Q: The target is a bacterial thioesterase domain-containing protein, with this sequence: MARDDGRPAHEMFDRDQASRTLGIALVSAGAGAAVARMRVTADMVNGHGMTHGGYVFLLADTAFALACNAAGPVTVAAGADITFLRPSTEGDELVATAAERASSGRSGVYDVTVTRDGDVIAEFRGRSRVISPGRPA

The starting binder is a nanobody, numbered sequentially rather than by an antibody scheme: QVQLQESGGGLVQPGGSLRLSCAASGSISSFNMMGWYRQAPGKQRELVAAIFRSGNILYADSVKGRFTISRDNAKNTVYLQMNSLKPEDTAVYYCTALNREEYKEYWGQGTQVTVSS

The two are predicted to dock like this:
């Protein structure tokens, strides 16, 4: 089986200003899977010193987008759910691991687990929709 | 509770090969992901390779084409075949597994790989 180098996901991520601003890094992307990471900064915490859930969501959403776009066809989010299991704080390194759970036609379901140093801190499920097939060679 | 035990590390010359094994104390077919991370002295732990329940596989860019991850569900074991080893591959290699339904991430104790003349 030919190896998928994840080029479409890398190209998409290179143009992702939101992720760059937050310091989200693409660790790896390939057909149906991706890993991304983010360090929690002082600008991301709430008044209790805990990471705002929106930043955890955005990291998970970024990994989801990378996973579903890695094969080439343009794919967008059709919906997502997140469950926050544990808080995180400034200085934490969060890792989002995304993988395809199922697909049918143009629709896909992806699971993303966010971890911090061995702890699972959030679980995310994204629903994807292919909106444009890949370009002919 | 699942335990992961790595083996197969050691000292090897540049260009050589090693095969790492990660044996699980329970069934690996229920894990959403199993994989390998590595940590060199003074560096952060980094992903090397991951294999997902669906069969999807990821590799770090630095190892693509040289390393191959695989699994044997009957033996509850995940393998990392490391070819064309370079001094930069020197690190402690950790096996990891993720069980989404239990909200658990498991780590092995690590096995040392040293690539040196």
């Amino acid at each position: 089986m030919a190896r998928d180098d994840g080029r479409p996901a890398h190209e998409m991520f290179d143009r992702d200003q939101a992720s760059r601003t937050l310091g989200i890094a693409l660790v790896s992307a390939g057909a149906g899977a991706a890993v991304a990471r983010m360090r929690v900064t002082a600008d991301m915490v709430n008044g209790h010193g805990m990471t705002h859930g929106g930043y955890v969501f955005l990291l998970a959403d970024t990994a989801f987008a990378l996973a579903c776009n890695a094969a080439g066809p343009v794919t967008v989010a059709a919906g997502a759910d997140i469950t926050f299991l544990r808080p995180s704080t400034e200085g934490d390194e969060l890792v989002a691991t995304a993988a395809e759970r199922a697909s049918s036609g143009r629709s896909g379901v992806y699971d993303v687990t966010v971890t911090r140093d061995g702890d699972v801190i959030a679980e995310f499920r994204g629903r994807s929709r292919v909106i444009s097939p890949g370009r002919p060679a | 509770q699942v335990q992961l035990q790595e083996s197969g590390g050691g000292l090897v010359q540049p260009g050589g090969s090693l095969r790492l094994s990660c044996a699980a104390s329970g069934s690996i077919s229920s894990f959403n992901m199993m994989g390998w991370y590595r940590q060199a002295p003074g560096k952060q732990r980094e992903l090397v390779a991951a294999i997902f329940r669906s069969g999807n596989i990821l590799y770090a860019d630095s190892v693509k084409g040289r390393f191959t991850i695989s699994r044997d569900n009957a033996k509850n074991t995940v393998y990392l075949q490391m070819n064309s080893l370079k001094p930069e591959d020197t690190a402690v290699y950790y096996c990891t597994a993720l069980n989404r339904e239990e909200y658990k991430e498991y780590w092995g104790q690590g096995t040392q790989v040293t690539v040196s003349s």

A: All structures and effects on binding here are predictions, presumably reasonable estimates but not measurements.

Q: What happens when the binder's Phe52, in CDR2, is mutated to Leu?

A: The modelled interface deteriorates sharply. Phe52 rests against the target's Ala33, Thr97 and Ala99, small side chains on strands that plausibly leave a shallow bed for a flat ring. With Leu, the binder cannot be placed reliably, so there are no new contacts to interpret. Being hydrophobic is apparently not enough here, and a branched side chain may fit badly. The starting design remains the baseline.

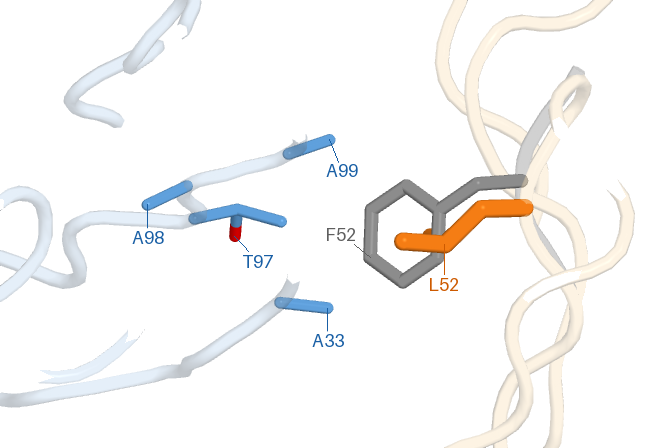
Phe52 to Leu, with the old side chain in gray, the new one in orange and the target's Ala33, Thr97, Ala98 and Ala99 in blue. The close-ups each come from a single predicted structure, whose polar contacts are dashed; the text goes by what most predictions agree on, which may be fewer bonds.

Q: What about Phe52 to Tyr, which keeps the ring?

A: This also brings a large deterioration in the modelled interface, and Phe stays. Tyr adds only a hydroxyl, yet the binder's position becomes uncertain. One possibility is that the patch around the target's Ala33, Thr97 and Ala99 offers that group neither room nor a hydrogen-bond partner.

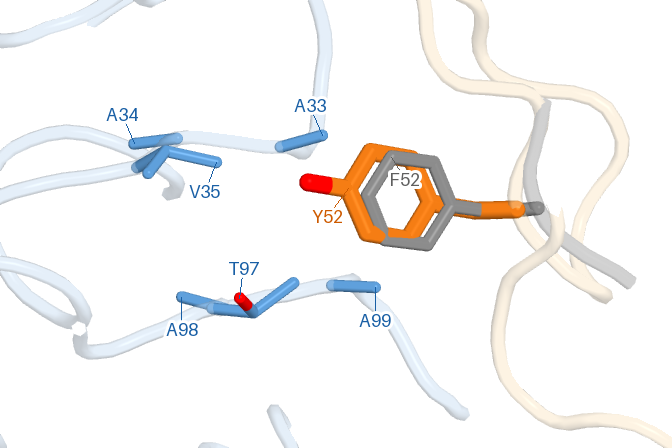
Phe52 to Tyr, overlaid on the baseline pose, beside the target's Ala33, Val35, Thr97 and Ala99.

Q: How does the design with Asn56 to Thr, also in CDR2, fare?

A: The modelled interface improves, and this design becomes the baseline. Asn56 hydrogen-bonds to the backbone of the target's Ala31 and Gly32 and leans on Gly32. Thr keeps the bond to Ala31 and gives up the Gly32 contacts, so the contacts alone do not explain the gain. Its shorter, less flexible side chain may simply sit more easily beside this turn of the target.

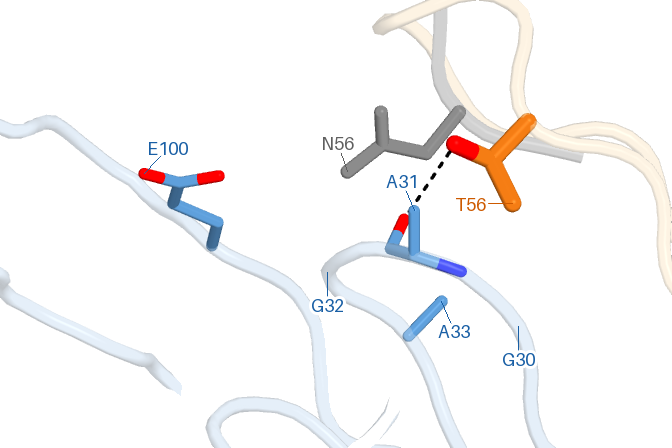
Asn56 to Thr, with the target's Gly30, Ala31, Gly32 and Ala33.

Q: With Thr56 in place, what does Glu101 to Ser in the binder's CDR3 do?

A: It leaves the modelled interface essentially unchanged. Neither Glu nor Ser makes a lasting contact with the target, which probably explains why removing the charge matters so little. The binder's Thr56 picks up a contact with the target's Ala33, without any clear benefit, and the mutation is not kept.

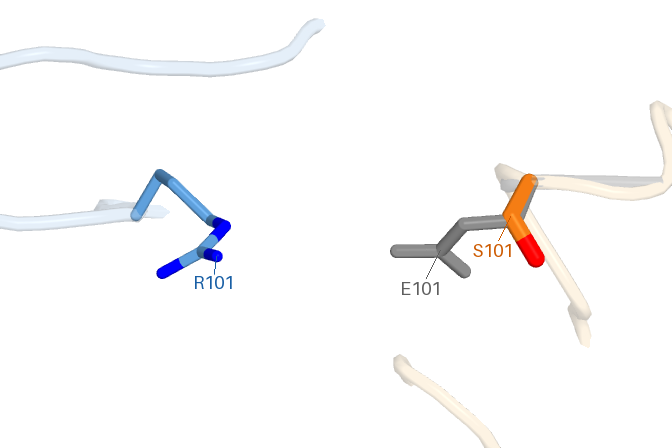
The binder's Glu101 to Ser, shown with the target's Arg101.

Q: And Arg53 to Val, in CDR2?

A: The modelled interface deteriorates, so Arg53 is retained. It lies near the target's Arg101, and removing a positive charge from beside another might be expected to help. Val does remove that pairing, but finds no stable contact of its own. The contacts do not show why Arg is preferred.

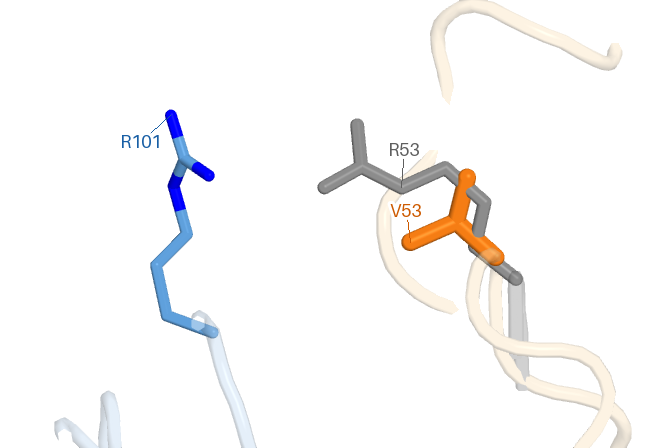
Arg53 to Val, shown with the target's Arg101.

Q: What comes of mutating Leu58 to Phe in the same loop?

A: A steep deterioration of the modelled interface follows. Leu58 nestles against the target's Ser28, Ala29, Ala33 and Ala34, strand residues whose small side chains let it approach the backbone closely. The Phe design has no dependable binding pose, perhaps because a larger, rigid ring cannot fit the same space. The baseline keeps Leu.

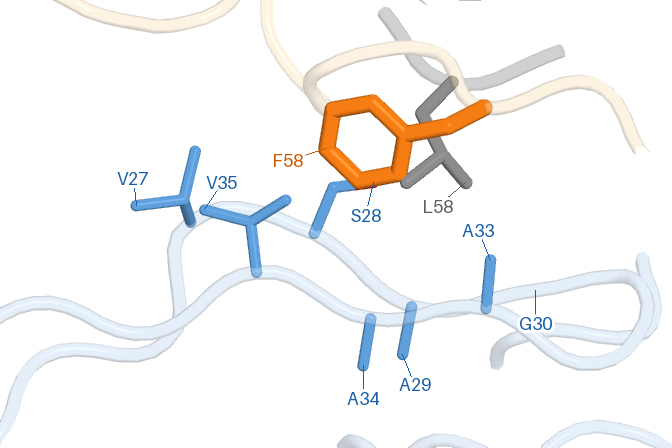
Leu58 to Phe, with the target's Val27 through Gly30 and Ala33 through Val35.

Q: What if the side chain shrinks, with Leu58 to Ala?

A: Again the modelled interface deteriorates severely, and the mutation is dropped. The prediction no longer settles on where the binder sits. A methyl group probably cannot cover the surface that Leu spans across the target's Ser28, Ala29, Ala33 and Ala34, which suggests that this position needs filling as well as freedom from clashes.

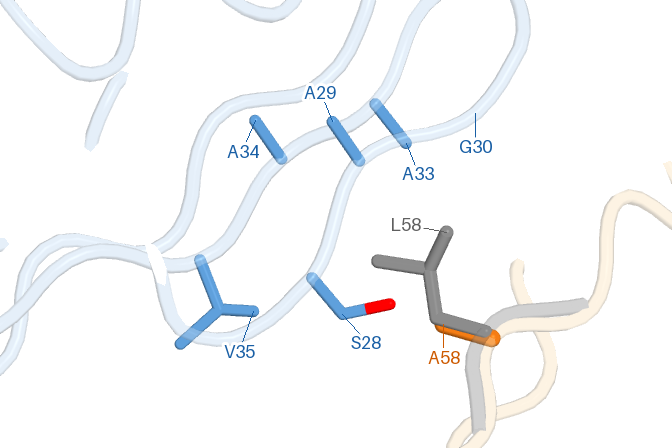
Leu58 to Ala, overlaid on the baseline pose, beside the target's Ser28, Ala29, Ala33 and Ala34.

Q: How does Arg100 to Ile, in CDR3, turn out?

A: The modelled interface deteriorates by a wide margin. Arg100 lies against the target's Asp111 and Glu123, forms salt bridges with them and hydrogen-bonds to the backbone of Phe124. Ile can supply neither the charge nor the side-chain hydrogen bond, and the design has no trustworthy pose. The acidic partners seem to outweigh any repulsion from the target's nearby Arg125. Arg100 stays.

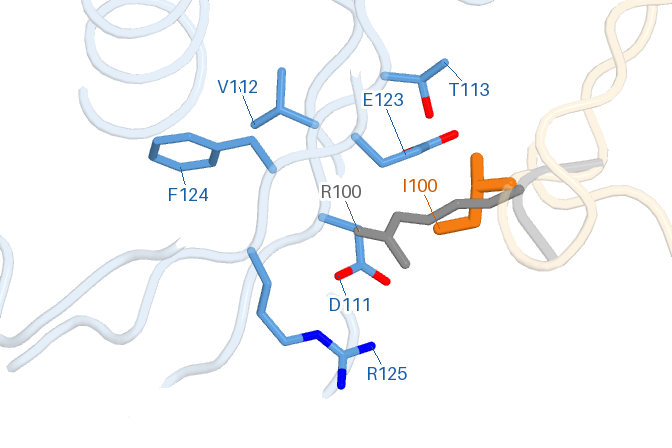
Arg100 to Ile, overlaid on the baseline pose, with the target's Asp111, Glu123, Phe124 and Arg125.

Q: What does Leu58 to Ile do, given that the two are the same size?

A: The modelled interface deteriorates, though less than with Phe or Ala. Ile still touches the target's Ser28 and Ala29, but trades Ala33 and Ala34 for Val35. It branches closer to the backbone than Leu does, so the same volume lands in a different place. Shape appears to matter along with size, and Leu remains.

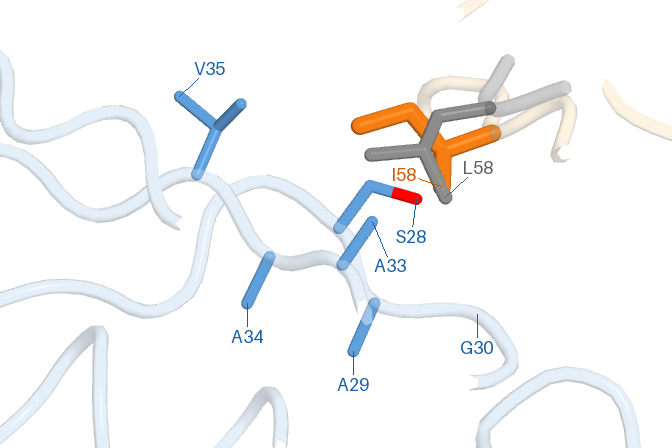
Leu58 to Ile, with the target's Ser28, Ala29, Ala33, Ala34 and Val35.

Q: And Ser54 to Arg, in CDR2?

A: With this mutation the modelled interface improves. Ser54 has no consistent contact, whereas Arg lies along the target's Arg101 and hydrogen-bonds to its backbone. The binder's Thr56 also gains contacts with the target's Gly30 and Ala33. The benefit plausibly comes from reach: a long side chain can get to a backbone carbonyl, and arginines can pack together despite their shared charge. Arg54 joins Thr56 in the baseline.

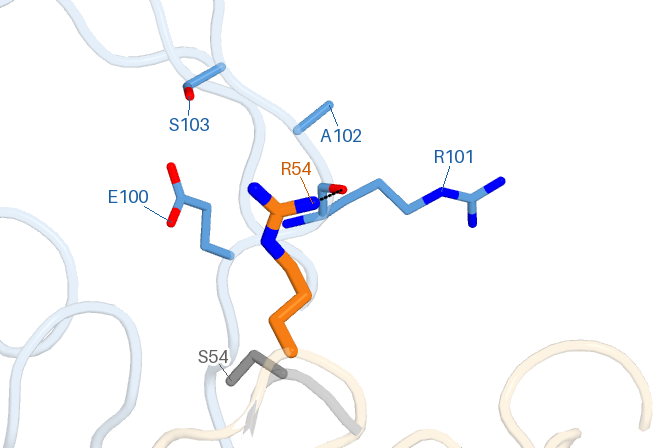
Ser54 to Arg, with the target's Glu100, Arg101, Ala102 and Ser103.

Q: On that baseline, what is the effect of Leu58 to Tyr?

A: The modelled interface deteriorates drastically, and Leu is kept. Its packing against the target's Ser28, Ala29, Ala33 and Ala34 gives way to a complex with no clearly defined arrangement. Since Phe fares similarly, the bulky ring is a likelier cause than the hydroxyl.

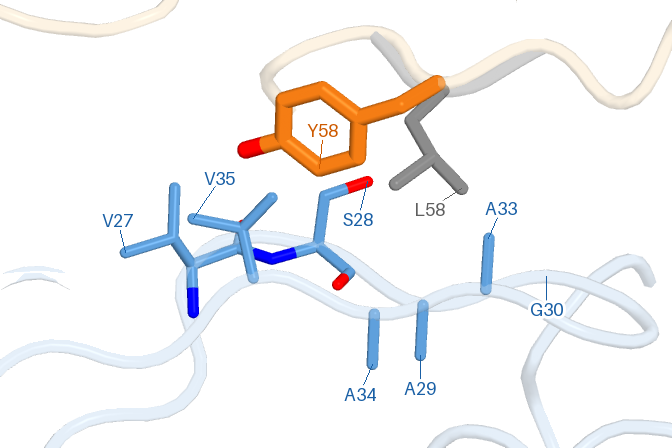
Leu58 to Tyr, overlaid on the baseline pose, beside the target's Val27 through Gly30 and Ala33 through Val35.

Q: How about Tyr103 to His, in the binder's CDR3?

A: This design improves the modelled interface. Tyr103 sits against the target's Leu85 and Glu123. His preserves those contacts, adds one with Val120 and forms a hydrogen bond to Glu123. A compact ring with a nitrogen donor seems well suited to a spot where hydrophobic side chains border an acidic one. His103 is carried forward with Arg54 and Thr56.

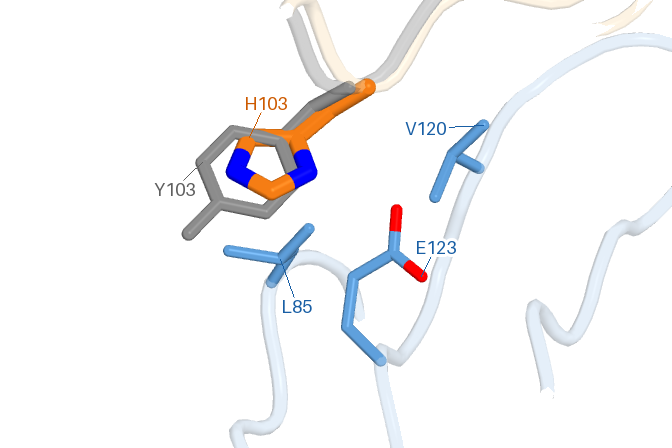
Tyr103 to His, with the target's Leu85, Val120 and Glu123.

Q: What happens with Phe52 to Gly, which removes the side chain altogether?

A: The modelled interface deteriorates, and the baseline holds on to Phe. Gly loses the packing against the target's Ala33, Thr97 and Ala99, and other contacts shift. The binder's Met33 now touches the target's Thr97, and its Arg53 comes close to the like charge of the target's Arg101. The binder's Arg54 meets the target's Glu100 but loses its hydrogen bond to the Arg101 backbone.

The setback is smaller than with Leu or Tyr, although those were made on an earlier baseline. A gap that neighbours can partly cover may be easier to tolerate than an ill-fitting side chain, or the intervening mutations may cushion the loss.

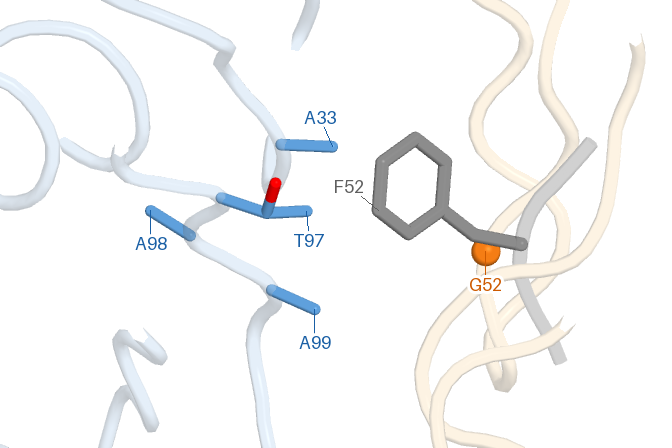
Phe52 to Gly, with the target's Ala33, Thr97, Ala98 and Ala99.

Q: What does Ile28 to Val do in the binder's CDR1?

A: The modelled interface stays about the same. Neither residue engages the target in any sustained way, so trimming a carbon presumably has little to act on. Ile28 is left in place.

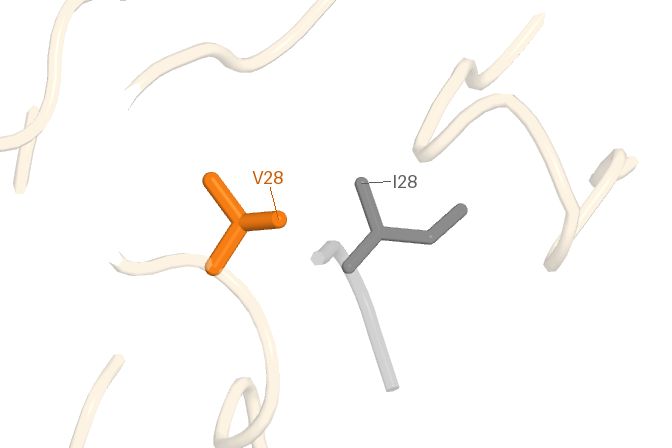
The binder's Ile28 to Val, with the old binder overlaid on the new pose and no target residue near enough to draw.

Q: And Lys104 to Arg, in CDR3?

A: There is no appreciable change in the modelled interface. Lys only grazes the target's Val120, and Arg does the same. Both are long and positively charged, and the swap brings no new partner within reach, so the baseline keeps Lys.

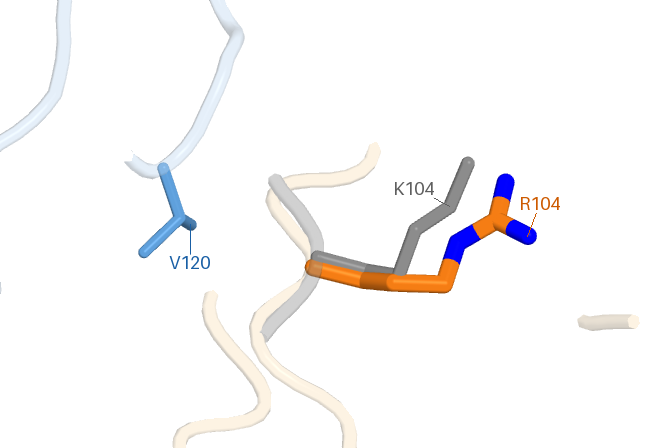
Lys104 to Arg, shown with the target's Val120.

Q: Which design comes out best overall?

A: It is the one combining Ser54 to Arg, Asn56 to Thr and Tyr103 to His. Its modelled interface is greatly improved over the start and is predicted with confidence. Its sequence is: QVQLQESGGGLVQPGGSLRLSCAASGSISSFNMMGWYRQAPGKQRELVAAIFRRGTILYADSVKGRFTISRDNAKNTVYLQMNSLKPEDTAVYYCTALNREEHKEYWGQGTQVTVSS

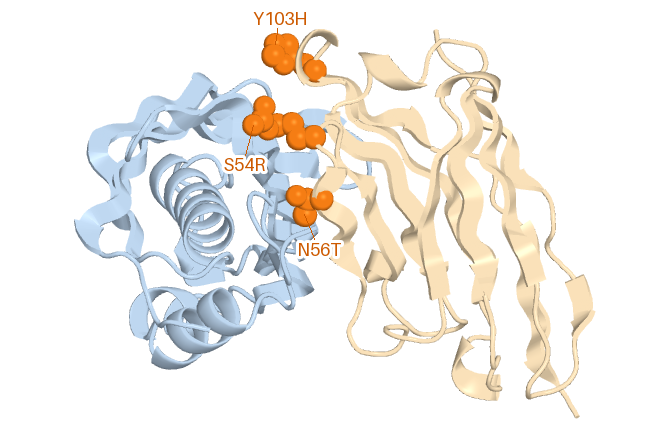
The whole final complex, with the target in pale blue, the binder in pale orange and the binder's mutated Arg54, Thr56 and His103 as orange spheres.

Q: What does this target want from a binder?

A: The predictions favor closely fitted hydrophobic side chains in CDR2, laid over the target's small strand residues: Phe52 on Ala33, Thr97 and Ala99, and Leu58 on Ser28, Ala29, Ala33 and Ala34. Around them, they favor side chains that hydrogen-bond to the target's backbone, with a compact Thr56 at Ala31 and a long Arg54 at Arg101. In CDR3, they favor a positive Arg100 against the target's Asp111 and Glu123, and a small polar ring, His103, that bonds to Glu123 while touching Leu85 and Val120. The binder's Leu47, Tyr59, Leu98 and Glu105 also make modelled contacts, but no mutation tests them.

The changes to avoid, by these predictions, are Leu, Tyr or Gly at binder position 52, a ring, a much shorter side chain or different branching at 58, and a hydrophobic replacement such as Ile for Arg100. They also prefer Arg to Val at 53, so a nearby like charge is not by itself a reason to remove a residue. The mutations at binder positions 28, 101 and 104, which have little or no contact with the target, make little predicted difference.